The target was shikimate kinase from a Bacteroidales bacterium.

Target sequence: MMRIFLTGYMGSGKSTLGKRLANKLGLSFIDLDEYFEQKFKTSISLFFERFGEASFRRLEHEVLREVIKKFDDVVISSGGGTPCYDNNMDLMNRNGTTIYMKLPAGVLAFRLSKSPFRYKRPMLKGLDKNSMLQTITRHLEEREVFYSQSKIVIDAHKSTVEKIAELIINAI

Starting minibinder sequence: MSLVEEIKELLKKGKKEEAKDIIKEFAEKYKVTSLDRIEIYLLLLDGDSESLIEFLEKIEKENQ

Predicted complex (target, then binder):
């Protein structure tokens, strides 16, 4: 049984890498944000506007527990905030192999500024480049304490799917 | 006994999982919207049975 959680900030490429990793390992793939949206038949953006972040985090925790219960051989791409609330990082560490896809804030800011199709979080809407870098830097610093609790930390720029798969097999 | 009354009795007895089953039946019967299903779920998580029952009664009345 092999359950893998990808953690990291938005723009780190978790879903793209996650799909490739799942294919390499013969596992299924779940994007936790997409799973949430399919389960509740709403976008996360609309959910935030109607019910607020506190309600989102409570249901995100329940969705994470549900996915853990239902799926054993899976790569799960968690939301950027998922590890940071409700002891979710500890829950993931107890139920699989966690991987932090680490990138510096400057690289993340550059990617997010150049790739609007990957930019789904309302906190970054309407920011200029300098405000975006400052926001991402501060936000990543707050979240780093959670991501760094992952069992495996990788440089998302330099790691191949083959190397990551090897690290996972050696960590089991 | 209506579905809402059945849910109310189950919640009084602490039978939350059984109440969830009847809530699912209620949601299917009255074609409850996705946003209203979310509201029901949140009220159940809060343990606010009185508000949950009031909300379910409102939905039931609006769909008769």
């Amino acid at each position: 049984m092999m359950r893998i959680f990808l953690t990291g900030y938005m723009g780190s490429g978790k879903s793209t890498l996650g799909k490739r990793l799942a294919n390499k390992l013969g596992l299924s793939f779940i994007d936790l944000d997409e799973y949430f949206e399919q389960k509740f038949k709403t976008s996360i953006s609309l959910f935030f506007e109607r019910f607020g972040e506190a309600s989102f985090r409570r249901l995100e925790h329940e969705v994470l527990r549900e996915v853990i219960k239902k799926f054993d051989d899976v790569v799960i791409s968690s939301g950027g905030g998922t590890p940071c609330y409700d002891n979710n990082m500890d829950l993931m560490n107890r139920n699989g192999t966690t991987i932090y896809m680490k990138l510096p804030a400057g690289v993340l800011a550059f990617r997010l500024s150049k790739s609007p199709f990957r930019y789904k979080r309302p906190m970054l809407k309407g920011l200029d480049k300098n405000s975006m870098l400052q926001t991402i830097t501060r936000h990543l610093e707050e979240r780093e304490v959670f991501y760094s609790q992952s069992k495996i930390v990788i440089d998302a720029h330099k790691s191949t799917v083959e190397k990551i798969a090897e690290l996972i097999i050696n960590a089991i | 006994m209506s579905l809402v009354e059945e849910i109310k009795e189950l919640l009084k007895k602490g039978k939350k999982e059984e109440a969830k089953d009847i809530i699912k039946e209620f949601a299917e019967k009255y074609k409850v919207t996705s946003l209203d299903r979310i509201e029901i779920y949140l009220l159940l998580l809060d343990g606010d049975s009185e508000s949950l029952i009031e909300f379910l009664e409102k939905i039931e009345k609006e769909n008769q």

All structures and binding effects described here were inferred by computation, and none was observed in an experiment.

The first mutant carried p.Glu17Asp in the binder's second helix. The starting design, serving as the reference, had no reliable placement on the target, so Glu17 had no known partner. Computed binding stayed about level. Shortening the acidic side chain left the placement unresolved, and the mutation was not kept.

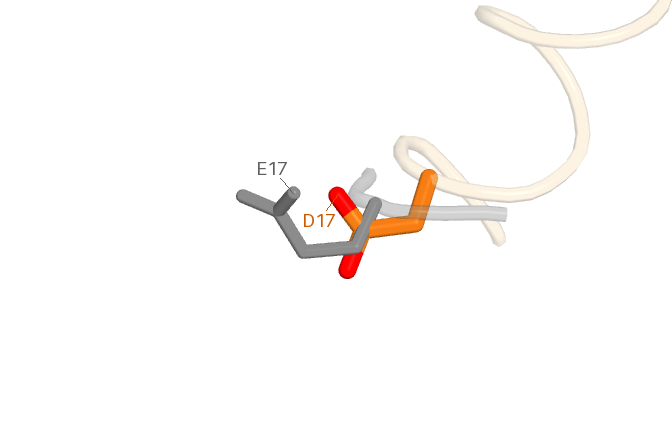
Close-up of p.Glu17Asp, with the old side chain gray and the new one orange; target residues are blue in these views, but none is near enough here. Dashes in these pictures mark polar contacts in a single prediction; the text goes by what most predictions agree on, which may be fewer bonds.

Mutant 2 combined p.Ile38Tyr and p.Leu42Phe in the third helix, again at positions without assignable contacts. Computed binding went down. The larger aromatic side chains produced no dependable pose, leaving no contacts to explain the decline.

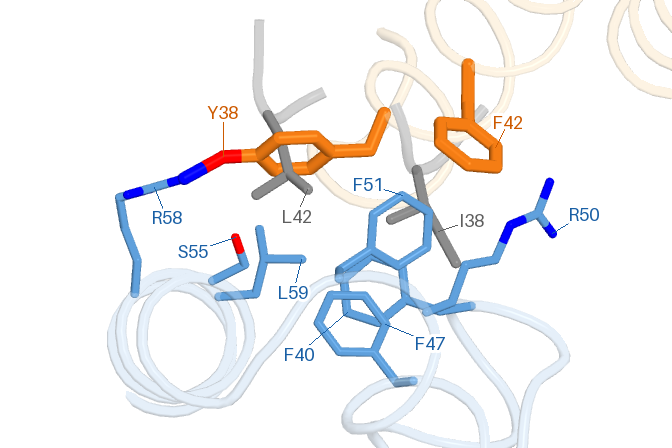
Mutations p.Ile38Tyr and p.Leu42Phe, with target residues including Phe40, Phe47, Phe51 and Leu59.

Mutant 3 introduced p.Leu35Glu in the same helix, where the leucine likewise had no established partner. Computed binding went up, and this mutant became the reference. The binder now had a defined pose, in which Glu35 formed a salt bridge with target Arg50 and lay against target Phe51. A charge pair probably helped fix the helix in one position, which leucine's less directional contacts might not do.

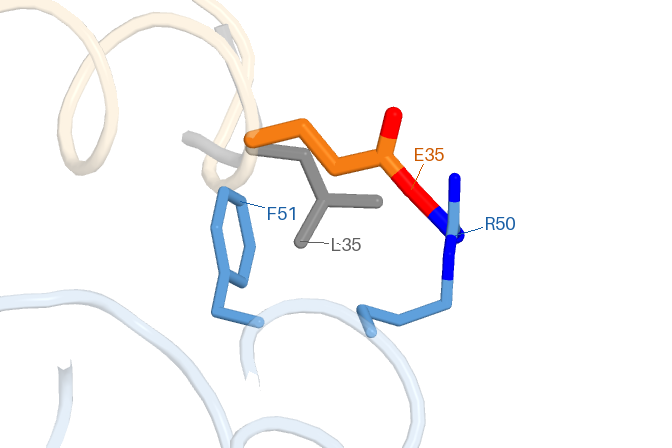
Mutation p.Leu35Glu beside target Arg50 and Phe51.

Mutant 4 paired p.Lys24Asn in the second helix with p.Tyr41Phe in the third. Lys24 had made no lasting contact, while Tyr41 had rested on target Phe40. Computed binding rose, and both mutations were carried forward. Asn24 hydrogen-bonded to target Lys39, and Phe41 packed against target Lys39 and Phe40. Binder Glu17 and Asp21 gained salt bridges to target Arg65 and Lys69, respectively, although binder Glu35 left target Phe51 and binder Leu45 left target Leu59. Removing a positive charge may have let the second helix approach this basic surface, but the two mutations' effects could not be separated.

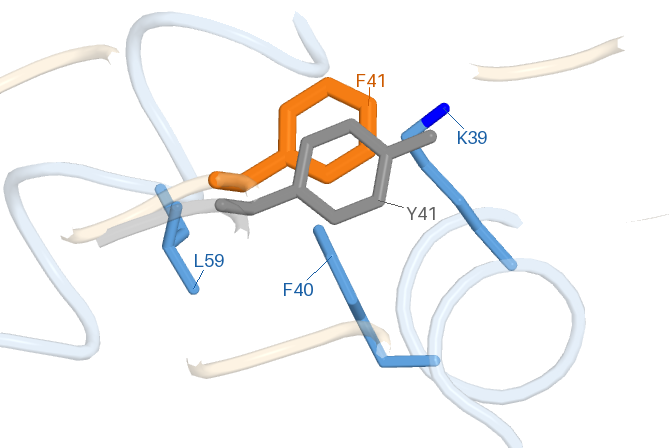
Mutation p.Tyr41Phe with target Lys39, Phe40 and Leu59.

Mutant 5 brought together p.Glu17Asp, p.Lys31Asp in a loop, and p.Glu39Met in the third helix. Glu17 had paired with target Arg65 while sitting near the like charge of target Glu62; the other two residues had no stable partners. Computed binding went up, giving a new reference. Asp17 kept the Arg65 bridge without crowding Glu62, and Asp31 bridged to target Lys41. Met39 made no steady contact, and binder Leu42 lost touch with target Ser55. Better charge matching was a plausible cause, though no single mutation could be credited.

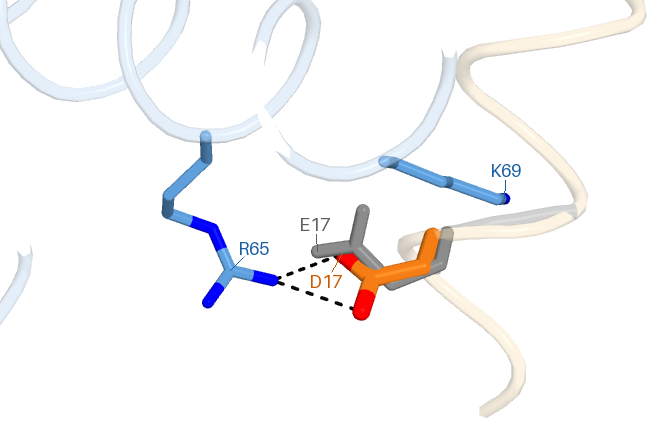
Mutation p.Glu17Asp near target Arg65 and Lys69.

In mutant 6, the third helix received p.Ser34Leu, p.Ile38Val and p.Leu42Met. Ser34 had hydrogen-bonded to the backbone of target Phe40 and Lys41, Ile38 had nestled among target Phe40, Phe47 and Phe51, and Leu42 had touched target Leu59. Computed binding fell sharply. Leu34 packed on target Phe40, Thr42, Arg50 and Phe51 but lost the hydrogen bonds. Val38 traded Phe40 for Leu59, and Met42 added target Ser55 and Arg58. Binder Arg37 stopped packing on target Lys41, which gained a bridge to binder Glu28. The new contacts apparently could not replace the original fit.

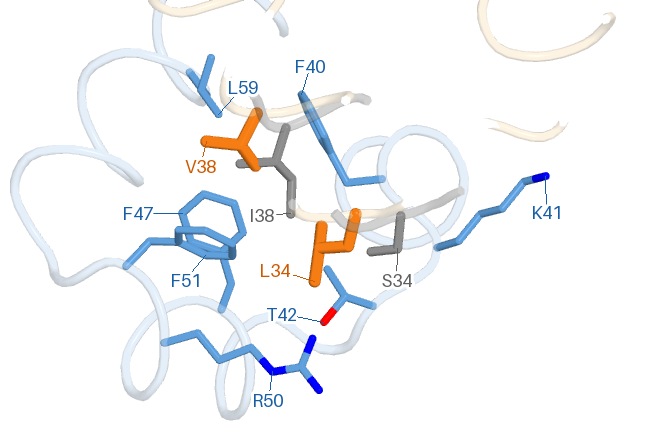
Mutations p.Ser34Leu and p.Ile38Val among target residues including Phe40, Lys41, Phe47 and Phe51.

Mutant 7 carried p.Ser34Asn, p.Arg37Asp and p.Leu45Lys. Besides the serine's backbone bonds, these positions had supplied Arg37's hydrogen bond to the target Lys39 backbone and its packing on target Phe40 and Lys41. Leu45 had lain against target Arg58 and Glu62, with a backbone hydrogen bond to Arg58. Computed binding went far down, and no trustworthy pose remained. Disturbing both ends of the helix's contact surface was probably too much, although the blame could not be apportioned.

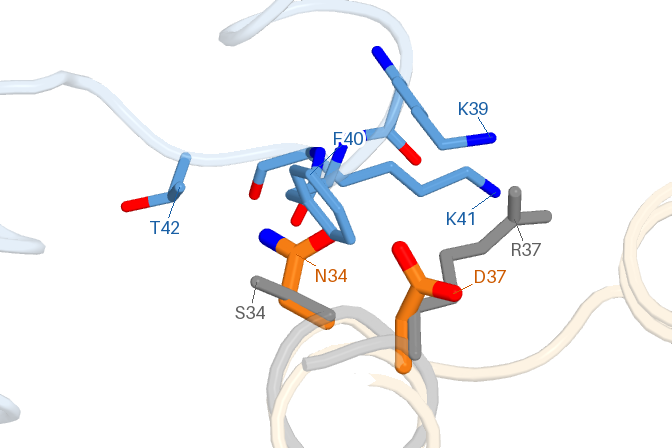
Mutations p.Ser34Asn and p.Arg37Asp, overlaid on the reference pose near target Lys39, Phe40, Lys41 and Thr42.

Mutant 8 made the single change p.Asp17Ile, at the residue bridging to target Arg65. There was a large drop in computed binding. Ile17 packed against target Lys69, and binder Leu42 regained target Ser55, but the salt bridge was gone. Hydrophobic contact seemed a poor substitute for a carboxylate between these basic residues.

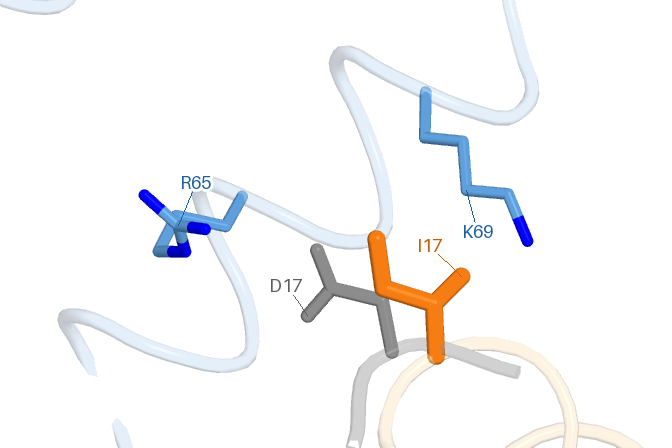
Mutation p.Asp17Ile beside target Arg65 and Lys69.

Mutant 9 consisted of p.Ser34Ala, removing the hydroxyl from the serine that bonded to the backbone of target Phe40 and Lys41. Computed binding went down steeply. Ala34 still touched Lys41, and binder Leu42 again reached target Ser55, but the hydrogen bonds disappeared. Because so little else had changed chemically, the result pointed to the hydroxyl as an anchor.

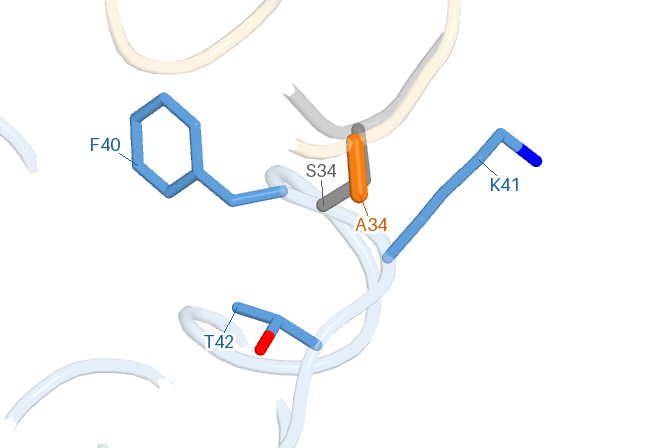
Mutation p.Ser34Ala with target Phe40, Lys41 and Thr42.

Mutant 10 introduced p.Lys20Ala in the second helix. Lys20 had formed a salt bridge with target Glu62 while lying close to the positive target Arg65. Computed binding went up, and this design took over as the reference. Ala20 only grazed Glu62, binder Leu45 recovered target Leu59, and binder Asp17 moved near Glu62 despite their like charges. Relieving repulsion from Arg65 may have outweighed the lost bridge, a reminder that a charge feels all its neighbors.

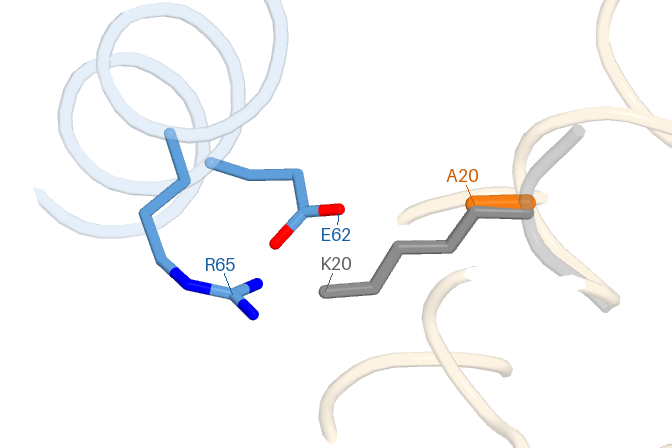
Mutation p.Lys20Ala near target Glu62 and Arg65.

Mutant 11 combined p.Asp21Asn, p.Phe41Leu and p.Leu45Val. Asp21 had paired with target Lys69, Phe41 had covered target Lys39 and Phe40, and Leu45 had contacted target Arg58, Leu59 and Glu62. A steep fall in computed binding followed, with no reliable pose. Although each substitution looked conservative, together they removed a charge and shrank two packing side chains, which probably loosened both helices' hold.

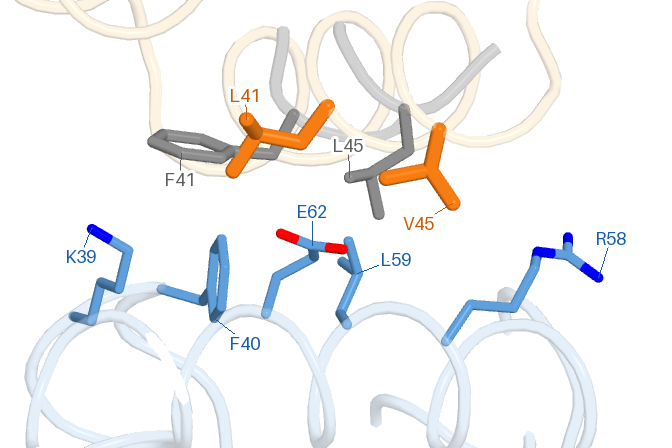
Mutations p.Phe41Leu and p.Leu45Val with target Lys39, Phe40, Arg58, Leu59 and Glu62.

Mutant 12 placed p.Lys8Ile in the first helix, where the lysine had no persistent contact with the target. Computed binding dropped greatly. Ile8 had no such contact either, so the interface did not explain the result. An indirect effect on the binder's fold or overall charge was possible.

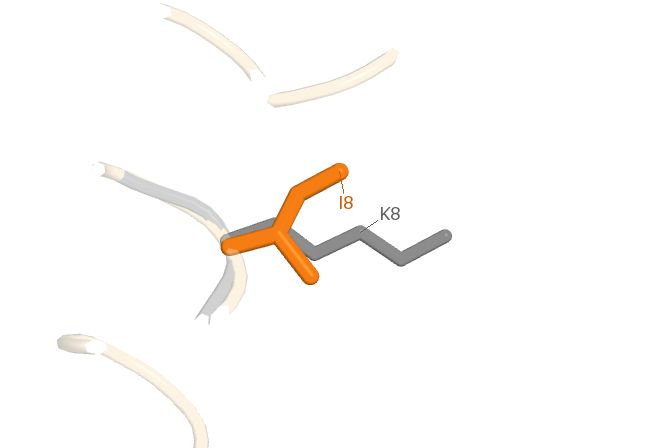
Mutation p.Lys8Ile, with the reference binder overlaid on the mutant's pose and no target residue near enough to draw.

Mutant 13 carried p.Leu44Lys in the third helix, at another residue without a steady partner. Computed binding was essentially unchanged, and the reference stood. Lys44 bridged to target Glu62, and binder Asp17 no longer crowded that residue, but binder Arg37 lost its packing on target Phe40. These changes may have canceled, or an exposed salt bridge may simply have been worth little.

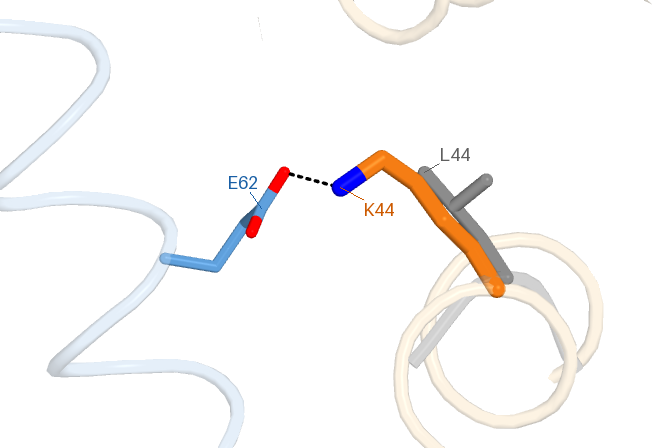
Mutation p.Leu44Lys beside target Glu62.

Mutant 14 joined p.Glu18Arg, p.Ser34Asp and p.Leu45Ser. Glu18 had only brushed target Lys69, whereas Ser34 had bonded to the target backbone and Leu45 had packed on target Arg58, Leu59 and Glu62. Computed binding went down heavily, and the pose became uncertain. Arginine would put a positive charge near Lys69, aspartate could not donate a hydrogen bond as serine does, and Ser45 would offer little packing surface. Any of these might have contributed.

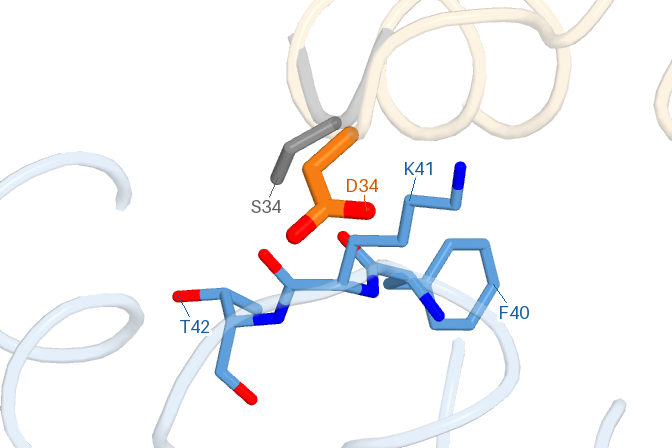
Mutation p.Ser34Asp, overlaid on the reference pose near target Phe40, Lys41 and Thr42.

In mutant 15, the mutations were p.Glu35Leu, p.Phe41Asn and p.Leu42Lys. Glu35 had paired with target Arg50, Phe41 had lain on target Lys39 and Phe40, and Leu42 had met target Leu59. Computed binding plunged, leaving no credible placement. The likely causes were undoing the charge pair from mutant 3 and presenting polar groups to a hydrophobic patch.

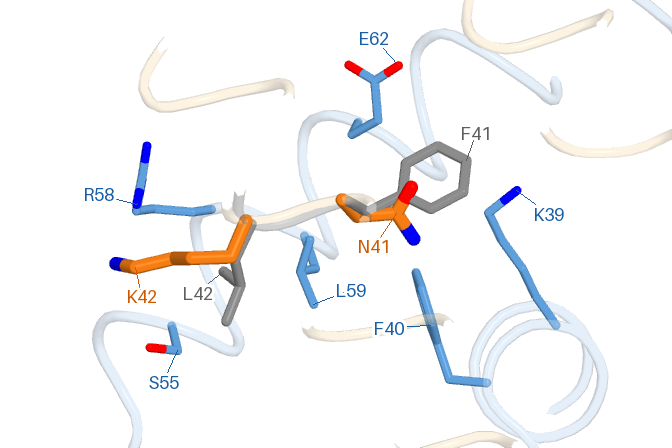
Mutations p.Phe41Asn and p.Leu42Lys, overlaid on the reference pose near target residues including Lys39, Phe40, Arg58 and Leu59.

Mutant 16 combined p.Glu6Gln in the first helix with p.Leu44Lys; neither original residue had engaged the target steadily. Computed binding held about even, so neither mutation was kept. Gln6 found no partner, while Lys44 again bridged to target Glu62 and binder Asp17 drew away from it. Arg37 of the binder kept its packing this time, suggesting that the bridge itself added little.

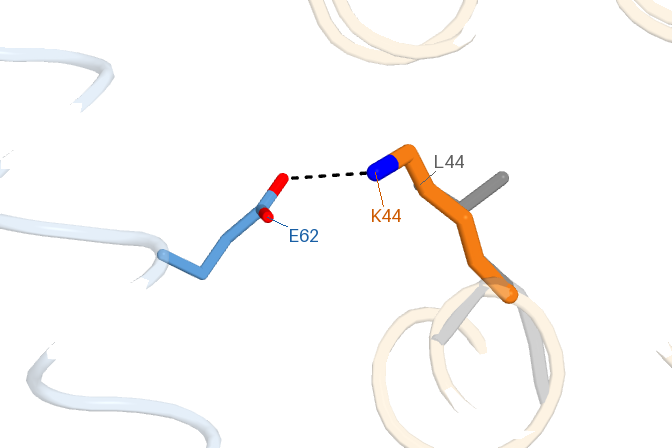
Mutation p.Leu44Lys with target Glu62.

Mutant 17 carried p.Glu35Lys, p.Phe41Met and p.Leu45Arg. The original residues had contacted the target at Arg50, at Lys39 and Phe40, and at Arg58, Leu59 and Glu62, respectively. Computed binding went far down, and the binder had no dependable pose. Lys35 and Arg45 would each face a target arginine, so repulsion was a reasonable inference, perhaps compounded by losing the aromatic ring.

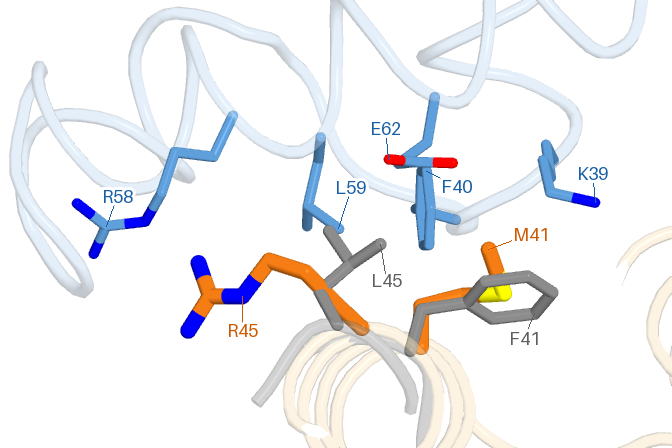
Mutations p.Leu45Arg and p.Phe41Met with target Lys39, Phe40, Arg58, Leu59 and Glu62.

Mutant 18 paired p.Arg37Asp with p.Asp46Gln in the third helix. Arg37 had bonded to the target Lys39 backbone while sitting near the like charge of target Lys41, and Asp46 had bridged to target Arg58. Computed binding fell a long way, and the placement became unreliable. Aspartate might have suited Lys41 in charge, but it lacked arginine's reach and hydrogen-bond donors, and glutamine could not preserve a salt bridge. Either loss could have been responsible.

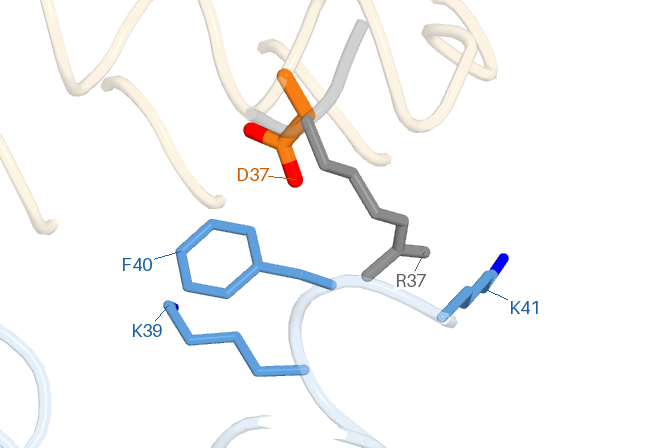
Mutation p.Arg37Asp, overlaid on the reference pose near target Lys39, Phe40 and Lys41.

Mutant 19 combined p.Glu18Asp and p.Ala27Phe in the second helix with p.Leu44Lys. Glu18 had made only glancing contact with target Lys69, and the other two residues had no steady partners. Computed binding went up, and all three mutations were retained. Asp18 bridged to Lys69, binder Asp17 now packed against that lysine, and Lys44 paired with target Glu62. Phe27 made no lasting target contact. Since p.Leu44Lys alone had been neutral, the gain probably involved Asp18, an indirect effect of Phe27, or the combination.

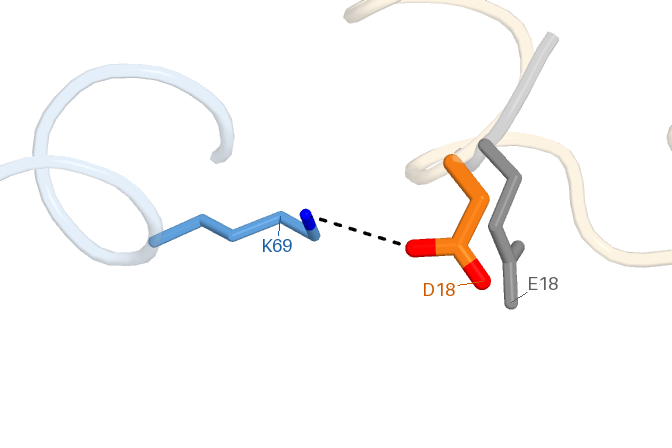
Mutation p.Glu18Asp beside target Lys69.

Mutant 19 was the best design overall, with a confidently modelled interface and computed binding far above that of the starting design.

Final minibinder sequence: MSLVEEIKELLKKGKKDDAADIINEFFEKYDVTSEDRIMIFLLKLDGDSESLIEFLEKIEKENQ

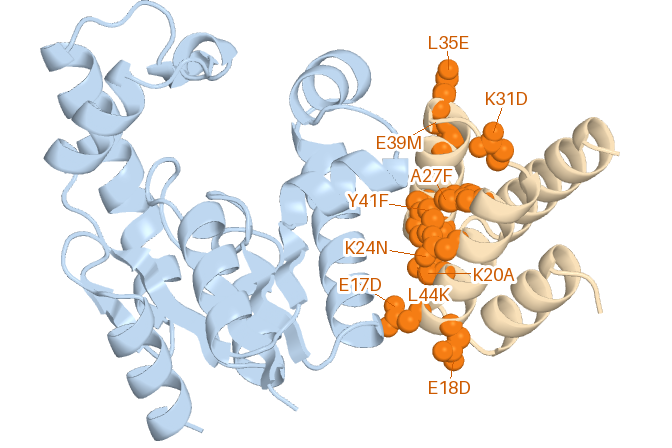
The whole final complex, with the target pale blue, the binder pale orange, and side chains that differ from the start as orange spheres.

Taken together, the predictions favored a hydrophobic center bordered by well-placed polar and acidic groups. On the binder's third helix, Ile38 fitted among target Phe40, Phe47 and Phe51, Phe41 covered target Lys39 and Phe40, and Leu42 and Leu45 met target Leu59. Binder Ser34 supplied a small hydroxyl for the target backbone at Phe40 and Lys41, and binder Arg37 a long hydrogen-bond donor for the backbone at Lys39. Binder Asn24 added neutral hydrogen bonds to target Lys39 and Glu66.

Around this center, the predictions favored binder carboxylates facing the target's basic residues: Asp17 for Arg65, Asp18 and Asp21 for Lys69, Asp31 for Lys41, Glu35 for Arg50, and Asp46 for Arg58. Single mutations gave the clearest support for an acid at binder positions 17 and 35, serine at 34, and alanine over lysine at 20, whereas lysine at 44 appeared optional. The predictions argued against replacing these polar anchors with hydrophobic residues, placing positive charges beside the target's arginines without compensating contacts, or changing binder Lys8 to isoleucine despite its distance from the interface. They also disfavored shrinking the central hydrophobic residues or making them polar, although that evidence came only from combined mutations.